Scientist: The target is an NlpC/P60 domain-containing protein from bacteria: MWGGNSAKGCDCSGFVQTVYKANGIQLPRDARQQALKGKQIIPADDFSNVEPGDLLFFGTGNRITHVGLSLGGYRFIHQDSEVRLSSFDEHDPDFSAYRKRTFKRIQRILK

The starting antibody Fv, numbered sequentially along each chain (H: heavy, L: light, target unprefixed), is: VH: EVQLVESGGGLMRPGGSLKLSCAASGFTSKNYNDSWVRQTPEKRLEWVAYINVFEVFIYYADTEKGRFTISRDNAKNTLYLQLSSLKIEDTAMYYCVRHYIRPSRGIYWGQGTSVTVSS VL: DIKMTQSPSSMYASLGERVTFTCKASQDVRNLLSWFQQRPGKSPKTLIYRASNLADGVPSRFSGSGSGQDYSLTISSLEYEDMGVYFCLQRFSSPYTFGGGTKLELK

Predicted structure:
Amino acid sequence: MWGGNSAKGCDCSGFVQTVYKANGIQLPRDARQQALKGKQIIPADDFSNVEPGDLLFFGTGNRITHVGLSLGGYRFIHQDSEVRLSSFDEHDPDFSAYRKRTFKRIQRILK
Amino acid sequence: EVQLVESGGGLMRPGGSLKLSCAASGFTSKNYNDSWVRQTPEKRLEWVAYINVFEVFIYYADTEKGRFTISRDNAKNTLYLQLSSLKIEDTAMYYCVRHYIRPSRGIYWGQGTSVTVSS
Amino acid sequence: DIKMTQSPSSMYASLGERVTFTCKASQDVRNLLSWFQQRPGKSPKTLIYRASNLADGVPSRFSGSGSGQDYSLTISSLEYEDMGVYFCLQRFSSPYTFGGGTKLELK
């Protein structure tokens, strides 16, 4: 299992898969395949329609390289060397300029 | 004090092109979503184009699809709307609108720039 | 497209009156609805966002309510400066669409 190292380097898509499996929902192992599941969400201006559990995808060009789990709004949790909280809002203490710059799309699995 | 100032409007013939600009000043954050909204001579308001803070979610009204392009130059703190293949129905006052990414602040309208399309 | 219907199209009211504007969406917009005011000769100004949240610098006499397809804007006690046209906007689904407006005039 690549990216499953408990000391470091657990992969982002495996984290999401594990969270969803705990809720009885199977997702693909790879972030690119996860990006094809569910319904695409077009965020409101203030992300008010982005709900906890929504999947956030990141990458370059048309390639998805990372996935996180929304906590609602601009904050999210993801496996990025370690499990961490991050935000798109520069006024939040957990702001991530890199994840803001590389953000690509939102998918909703839960109905 | 924050300010949005539109420019580039004018009188055009059908089929023509214009590039509208919106200069933003006094904003201390770059965490804004930007839009163009127009008001027709009948005073109806229409959302024309939208670009979010990530510049990944870009929208156009269906009637403007393929004719208009929204863009942003953060170094110049300027929002643009390229209007092409202008129609008489595009006659309106065009407003620049800027929204902070959080709901309780940063909702600003410019003063507008007039576009008139007539033959 | 989501159609936004505002009523009434115009009204007259006296200073100090309570006035209510309505906005009906052709489908559920999940409270992603804004209200704004356009005073004569001015650009529009946002009053309410997400159905019920008061924008910065807007007097507390303004309030928004509603859910689903039915939304209202209320001015608790009308003041002279409140004259103008009031618009609603849904931002739930593109294309984002405005209501036709309600013109408020003093008696």
């Amino acid at each position: 299992m690549w990216g499953g190292n408990s000391a470091k380097g657990c992969d982002c898509s495996g984290f999401v898969q594990t969270v969803y499996k705990a809720n009885g929902i199977q997702l693909p192992r790879d972030a690119r395949q996860q990006a094809l599941k569910g319904k695409q969400i077009i965020p409101a201006d203030d992300f008010s329609n982005v709900e906890p559990g929504d999947l956030l995808f990141f990458g370059t060009g048309n390639r998805i390289t990372h996935v996180g789990l929304s906590l609602g709004g601009y904050r999210f949790i993801h496996q990025d060397s370690e499990v961490r909280l991050s935000s798109f809002d520069e006024h939040d203490p957990d702001f991530s300029a890199y994840r803001k710059r590389t953000f690509k799309r939102i998918q909703r699995i839960l109905k | 004090e924050v300010q949005l100032v539109e420019s580039g409007g004018g009188l055009m013939r059908p089929g023509g092109s214009l590039k509208l600009s919106c200069a933003a000043s006094g904003f201390t954050s770059k965490n804004y979503n930007d839009s163009w909204v127009r008001q027709t001579p009948e005073k109806r308001l229409e959302w024309v184009a939208y670009i979010n803070v990530f510049e990944v979610f870009i929208y156009y009204a269906d009637t403007e699809k393929g004719r208009f392009t929204i863009s942003r130059d953060n170094a110049k703190n300027t929002l643009y709307l390229q209007l092409s293949s202008l129609k008489i129905e595009d006659t309106a006052m065009y407003y620049c609108v800027r929204h902070y990414i959080r709901p309780s602040r940063g909702i600003y309208w410019g003063q507008g720039t007039s576009v008139t399309v007539s033959s | 497209d989501i159609k936004m219907t505002q009523s009434p199209s115009s009204m007259y009211a006296s200073l100090g009156e309570r006035v209510t504007f309505t906005c009906k969406a052709s489908q559920d917009v999940r409270n992603l609805l804004s209200w704004f005011q356009q005073r004569p000769g001015k650009s529009p100004k946002t009053l309410i966002y997400r159905a019920s949240n008061l924008a910065d610098g807007v007097p507390s006499r303004f309030s928004g309510s509603g859910s689903g397809q039915d939304y209202s804007l209320t001015i608790s006690s009308l003041e002279y400066e409140d004259m103008g046209v009031y618009f609603c906007l849904q931002r739930f689904s593109s294309p984002y669409t405005f209501g036709g407006g309600t013109k408020l005039e003093l008696k």

Colleague: All structures and binding effects here are computed, not measured.

Scientist: The first trial is H:I101M + L:F92Y + L:S93W. H:Ile101 contacts Tyr74 and Asp89; the other two make no lasting contact. Is predicted binding lower or higher?

Colleague: Much higher, making this the running best. The binder shifts, leaving H:Met101 grazing Asp45. L:Tyr92 hydrogen-bonds to Asn49, Glu51 and Arg108, while L:Trp93 lies against Lys39, Ile41 and Arg108. The added hydroxyl and broad ring plausibly put idle positions to work.

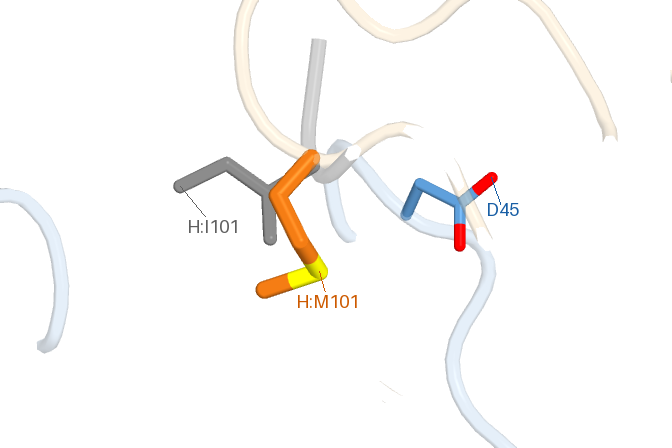
H:I101M near Asp45, with old side chains gray, new ones orange and target residues blue. Throughout, dashed lines are the polar contacts of just the one model drawn; some don't hold up in repeat predictions, and the text doesn't count them.

Scientist: Next is H:Y50H + H:F54L + L:P95L. These touch Ile42, Lys100 and Arg101, and (faintly) Lys39, respectively. Is predicted binding enhanced?

Colleague: No, greatly diminished, with no reliable pose. Smaller heavy-chain residues may cover Ile42 and the long basic side chains less well.

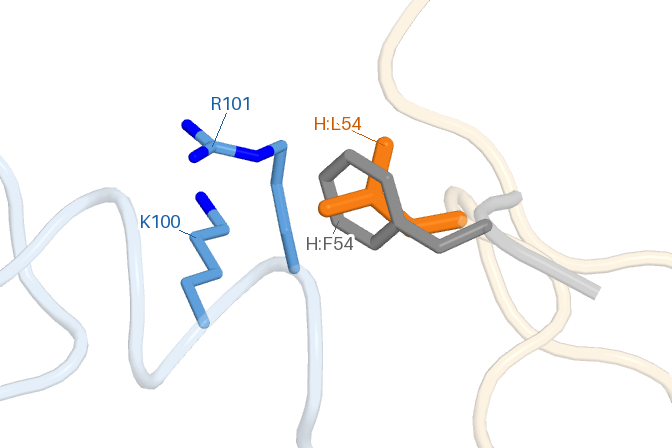
H:F54L beside Lys100 and Arg101.

Scientist: H:Phe57 nestles among Ile42, Pro43 and Phe103 through Ile106. H:Ser104 grazes Asp45, and L:Ser94 hydrogen-bonds to Lys39 and Ile42. What's the likely effect of H:F57Y + H:S104R + L:S94D?

Colleague: Likely a large loss, and the placement is uncertain. A hydroxyl or charge may be costly to bury near Ile42.

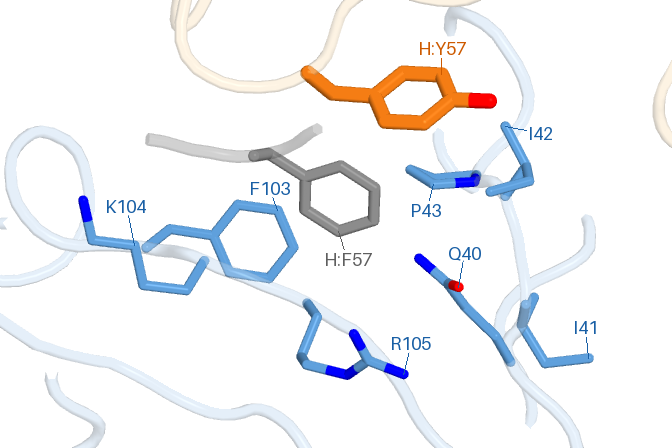
H:F57Y among Ile42, Pro43 and Phe103.

Scientist: L:Arg30 pairs with Glu51 and L:Arg91 with Asp45, while L:Arg50 brushes Asp46. Describe the change in predicted affinity from L:R30D + L:R50Q + L:R91P.

Colleague: It falls steeply, and no convincing pose emerges. Stripping positive charge opposite an acidic loop, while adding an acid, probably disfavors docking.

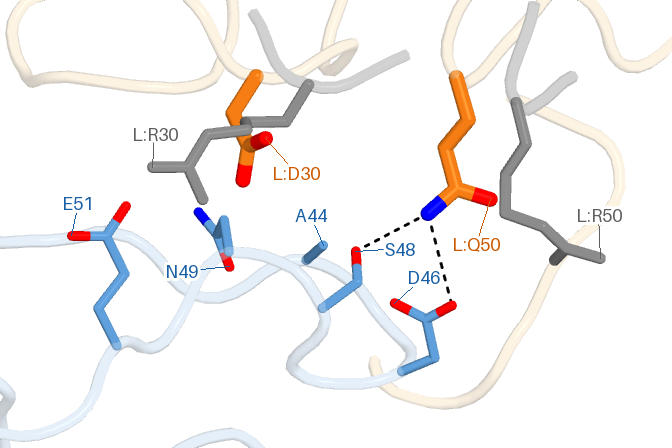
L:R30D and L:R50Q near Asp46 and Glu51.

Scientist: H:Y100D + L:R30S + L:S94E changes a slight Asp45 contact, the Glu51 salt bridge and the serine against Ile42. Does it bind more tightly than the running best?

Colleague: No, predicted binding is far weaker, without a dependable pose. Again, added acids and a lost positive charge may suit this surface poorly.

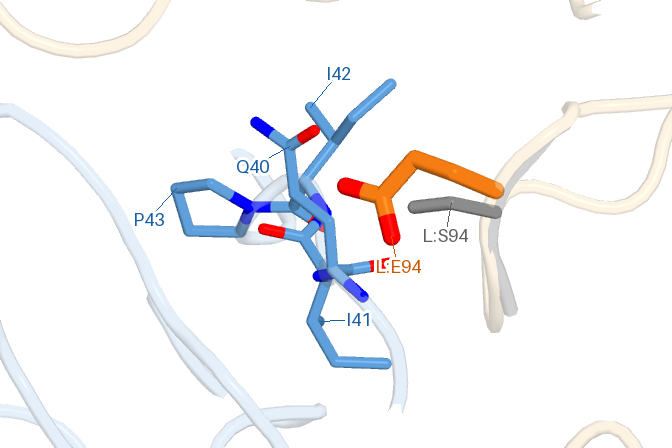
L:S94E near Ile41 and Ile42.

Scientist: H:Tyr59 rests on Gln40 and Ile42, L:Leu32 on Ala44 and Asn49, and L:Tyr92 bonds to Asn49, Glu51 and Arg108. With H:Y59F + L:L32S + L:Y92K, would binding get stronger?

Colleague: No, it is predicted to weaken sharply, with no settled pose. Lysine probably cannot reproduce tyrosine's mix of packing and hydrogen bonding, and serine offers little surface.

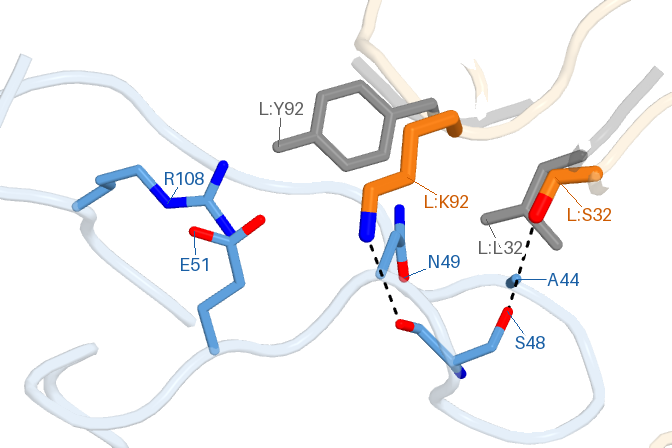
L:Y92K and L:L32S around Asn49 and Glu51.

Scientist: Now H:P103G + L:R30K + L:L32H. H:Pro103 has no steady partner, L:Arg30 pairs with Glu51, and L:Leu32 touches Ala44 and Asn49. Is predicted binding lower or higher?

Colleague: Higher, so this becomes the running best. L:Lys30 keeps the salt bridge and H:Gly103 skims Asp45 and Asp46. L:His32 packs against Ser48 and Asn49 and hydrogen-bonds to Ser48, which L:Arg50 now also reaches. A polar ring may suit this polar loop, though no swap is tested alone.

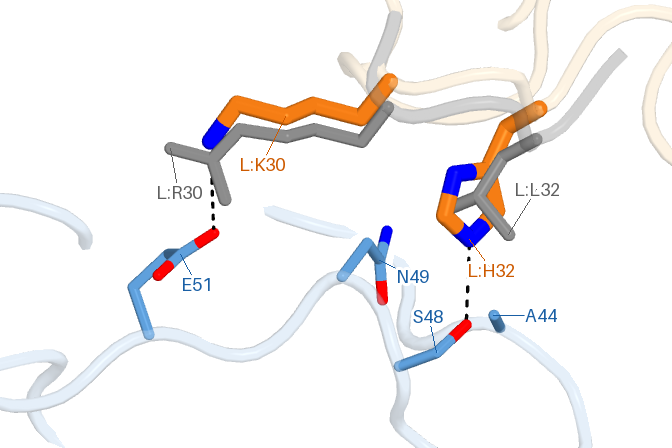
L:L32H and L:R30K beside Ser48, Asn49 and Glu51.

Scientist: H:His99 grazes Asp45, H:Arg102 pairs with Asp89, and L:Ser94 sits on Ile41 and Ile42, bonding to the latter's backbone. Does H:H99R + H:R102K + L:S94Y enhance predicted binding?

Colleague: No, it is greatly diminished, although H:Arg99 forms a salt bridge with Asp45 and H:Lys102 keeps Asp89. L:Tyr94 loses the backbone bond, and the binder shifts, pulling H:Tyr50 off Ile42. The bulky ring may be displacing it.

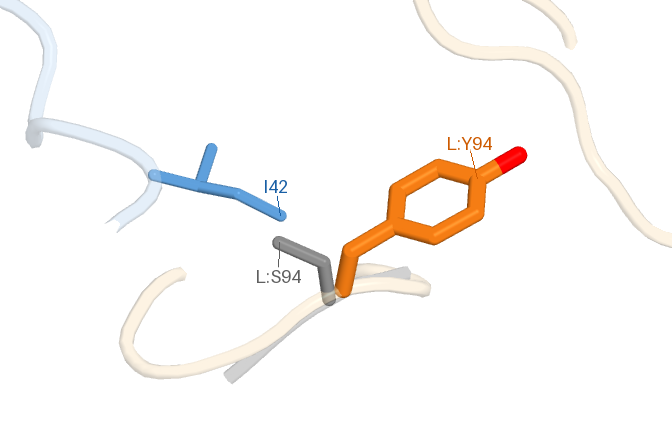
L:S94Y beside Ile42.

Scientist: H:Phe57 fills its site by Pro43 and Phe103, H:Arg102 pairs with Asp89, and L:Tyr96 touches Ile42. What's the likely effect of H:F57I + H:R102S + L:Y96L?

Colleague: Likely a major loss, with no trustworthy pose. Branched side chains may fit this patch less well than the original flat rings.

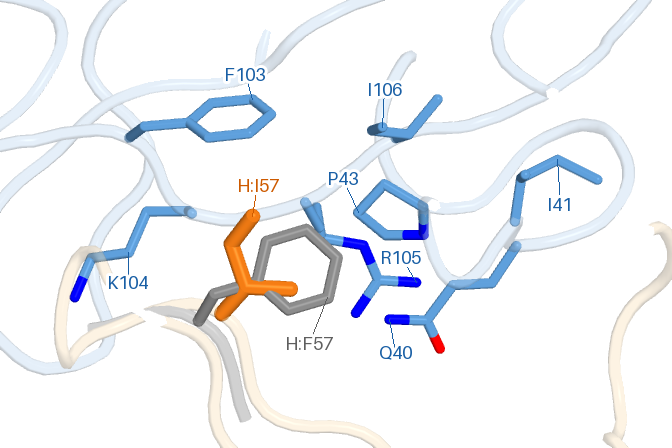
H:F57I near Pro43, Phe103 and Ile106.

Scientist: H:Y100E + H:R102A + L:S94T alters residues touching Asp45 (lightly), Asp89, and Ile41 and Ile42, respectively. How does predicted affinity change?

Colleague: It falls substantially. L:Thr94 still packs on both isoleucines and bonds to Lys39 and Gln40. The Asp89 salt bridge goes, as does L:Arg91's with Asp45. H:Glu100 may repel nearby Asp45, but the contacts don't settle the cause.

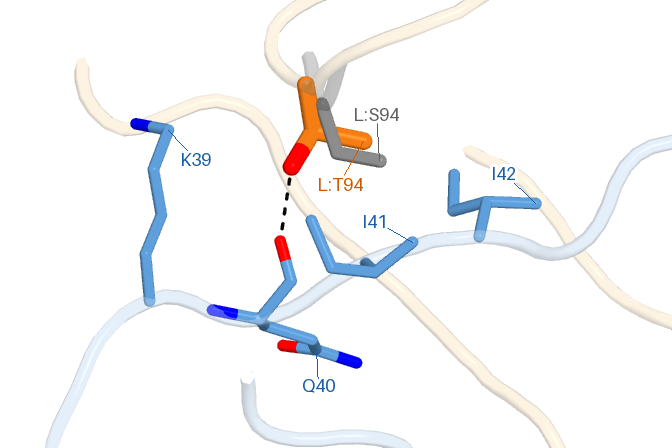
L:S94T alongside Lys39 through Ile42.

Scientist: H:Val56 rests on Thr102, H:Ser104 bonds to Asp46, and L:Arg50 holds Asp46 and Ser48. Does H:V56D + H:S104K + L:R50I bind more tightly than the running best?

Colleague: No, modelled binding is much weaker and the pose unresolved. Isoleucine cannot make arginine's polar bonds, and aspartate may pack poorly in valine's place.

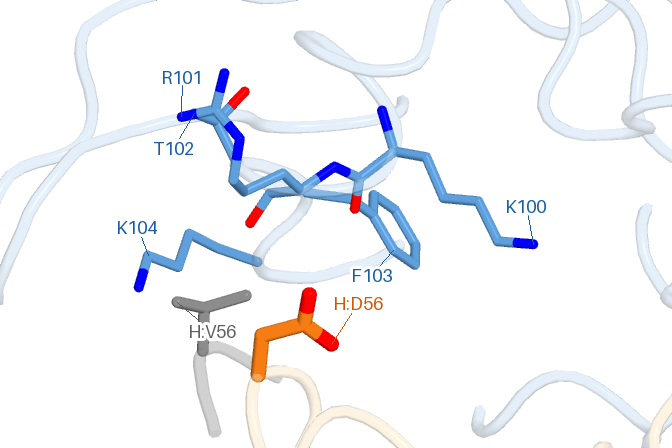
H:V56D near Thr102 and Lys104.

Scientist: H:Phe54 lies on Lys100 and Arg101, H:Ser104 bonds to Asp46, and L:Tyr92 to Asn49 and Glu51. Would H:F54H + H:S104N + L:Y92G strengthen binding?

Colleague: No, it is expected to weaken greatly, with no clear pose. Glycine removes the side chain reaching Glu51, and histidine may cover the basic pair less well than phenylalanine.

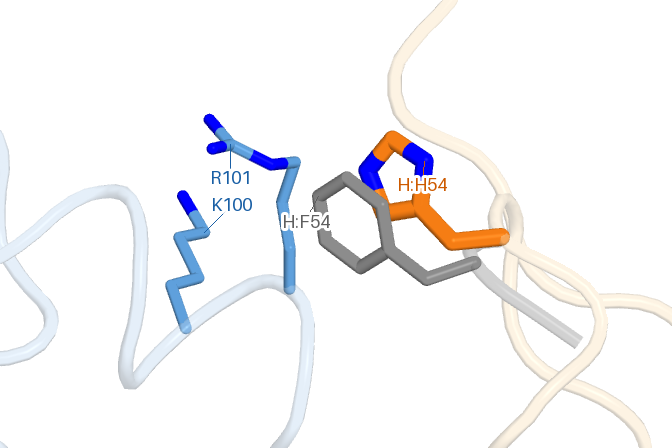
H:F54H beside Lys100 and Arg101.

Scientist: H:Tyr50 and L:Tyr96 both press on Ile42, while H:Arg102 pairs with Asp89. Is predicted binding lower or higher after H:Y50W + H:R102K + L:Y96K?

Colleague: Much lower. H:Trp50 touches Ile42 and Pro43 and bonds to Asp45, L:Lys96 pairs with Asp45, and H:Lys102 retains Asp89. However, neighboring heavy-chain contacts with Gln40, Arg101 and Thr102 disappear. New bonds to Asp45 apparently cannot offset disturbed packing.

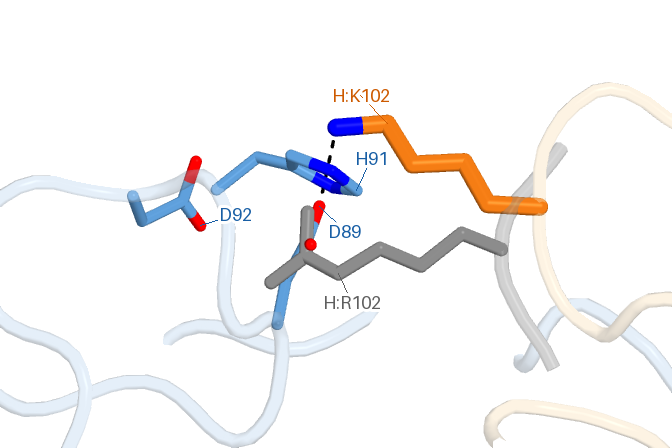
H:R102K near Asp89, His91 and Asp92.

Scientist: H:Arg102 pairs with Asp89, H:Ser104 bonds to Asp46, and L:Arg91 pairs with Asp45. Does H:R102K + H:S104N + L:R91Q enhance predicted binding?

Colleague: Yes, enhanced, and it becomes the running best. H:Asn104 both bonds to and packs against Asp46, L:Gln91's backbone bonds to Asn49, and H:Lys102 has no lasting contact. Both salt bridges seem dispensable, perhaps offset by a closer polar fit. Both heavy-chain swaps also appear in losing trials, so context matters.

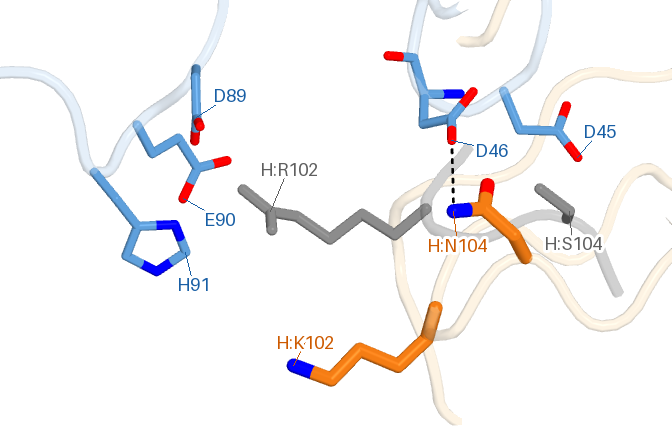
H:S104N and H:R102K with Asp45, Asp46 and Asp89.

Scientist: H:Met101 rests on Asp45, L:Tyr92 engages Asn49 and Glu51, and L:Ser94 holds Ile41 and Ile42. What's the likely effect of H:M101P + L:Y92G + L:S94R?

Colleague: Likely a large loss, without a credible pose. Tyrosine's ring is gone again, arginine may crowd the isoleucines, and proline could distort the heavy-chain loop.

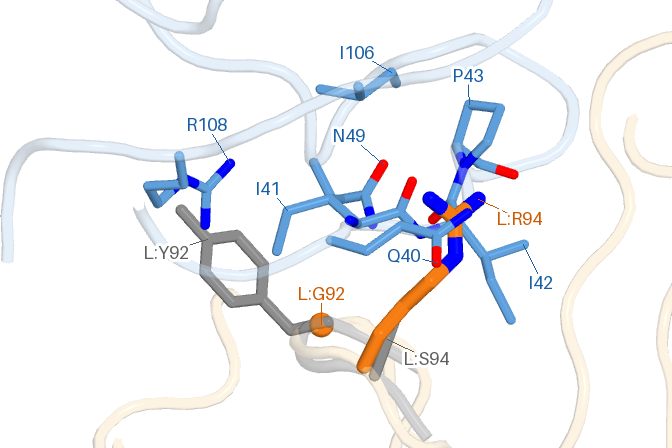
L:S94R and L:Y92G near Ile42 and Asn49.

Scientist: L:His32 bonds to Ser48, L:Gln91 to Asn49, and L:Ser94 to Ile42. Describe the change in predicted affinity from L:H32F + L:Q91H + L:S94L.

Colleague: It falls sharply, leaving the pose in doubt. Phenylalanine and leucine lack hydrogen-bonding side chains, which may matter here.

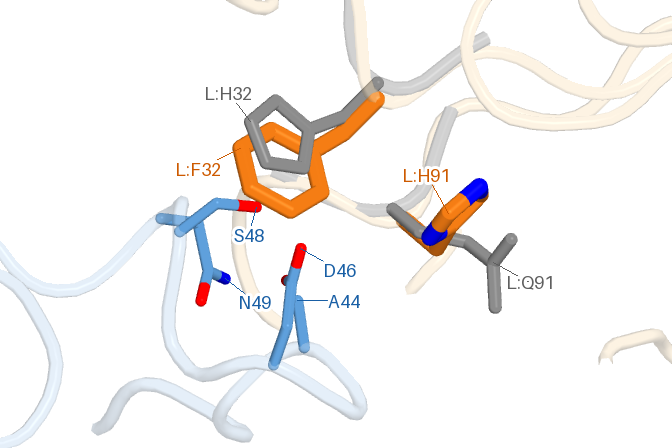
L:H32F and L:Q91H near Ser48 and Asn49.

Scientist: Which design is best overall?

Colleague: The one combining H:I101M + L:F92Y + L:S93W, H:P103G + L:R30K + L:L32H, and H:R102K + H:S104N + L:R91Q. Its predicted binding far exceeds the starting design's, with moderate confidence in the interface: VH: EVQLVESGGGLMRPGGSLKLSCAASGFTSKNYNDSWVRQTPEKRLEWVAYINVFEVFIYYADTEKGRFTISRDNAKNTLYLQLSSLKIEDTAMYYCVRHYMKGNRGIYWGQGTSVTVSS VL: DIKMTQSPSSMYASLGERVTFTCKASQDVKNHLSWFQQRPGKSPKTLIYRASNLADGVPSRFSGSGSGQDYSLTISSLEYEDMGVYFCLQQYWSPYTFGGGTKLELK

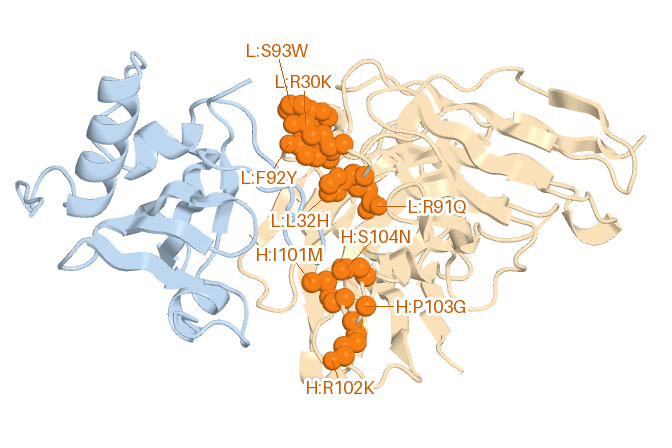
The final complex, with the target pale blue, the binder pale orange and changed side chains as orange spheres.

Scientist: What does this target want from a binder?

Colleague: The predictions favor aromatic packing around Ile42, from H:Tyr50, H:Tyr59, L:Tyr96 and H:Phe57, which also reaches Phe103 through Ile106. Nearby, H:Phe54, H:Val56 and L:Trp93 lie against the target's long basic side chains.

Along Asp46 to Glu51, they favor positive charges at L:Lys30 and L:Arg50 and hydrogen bonding from L:His32, L:Gln91, L:Tyr92 and H:Asn104. Small, polar L:Ser94 is worth keeping: every replacement, even threonine, appears in a losing trial.

They disfavor adding acids, replacing the contacting aromatic rings, and trading packing for salt bridges to Asp45. Because swaps always come in groups, each position's preference remains an inference.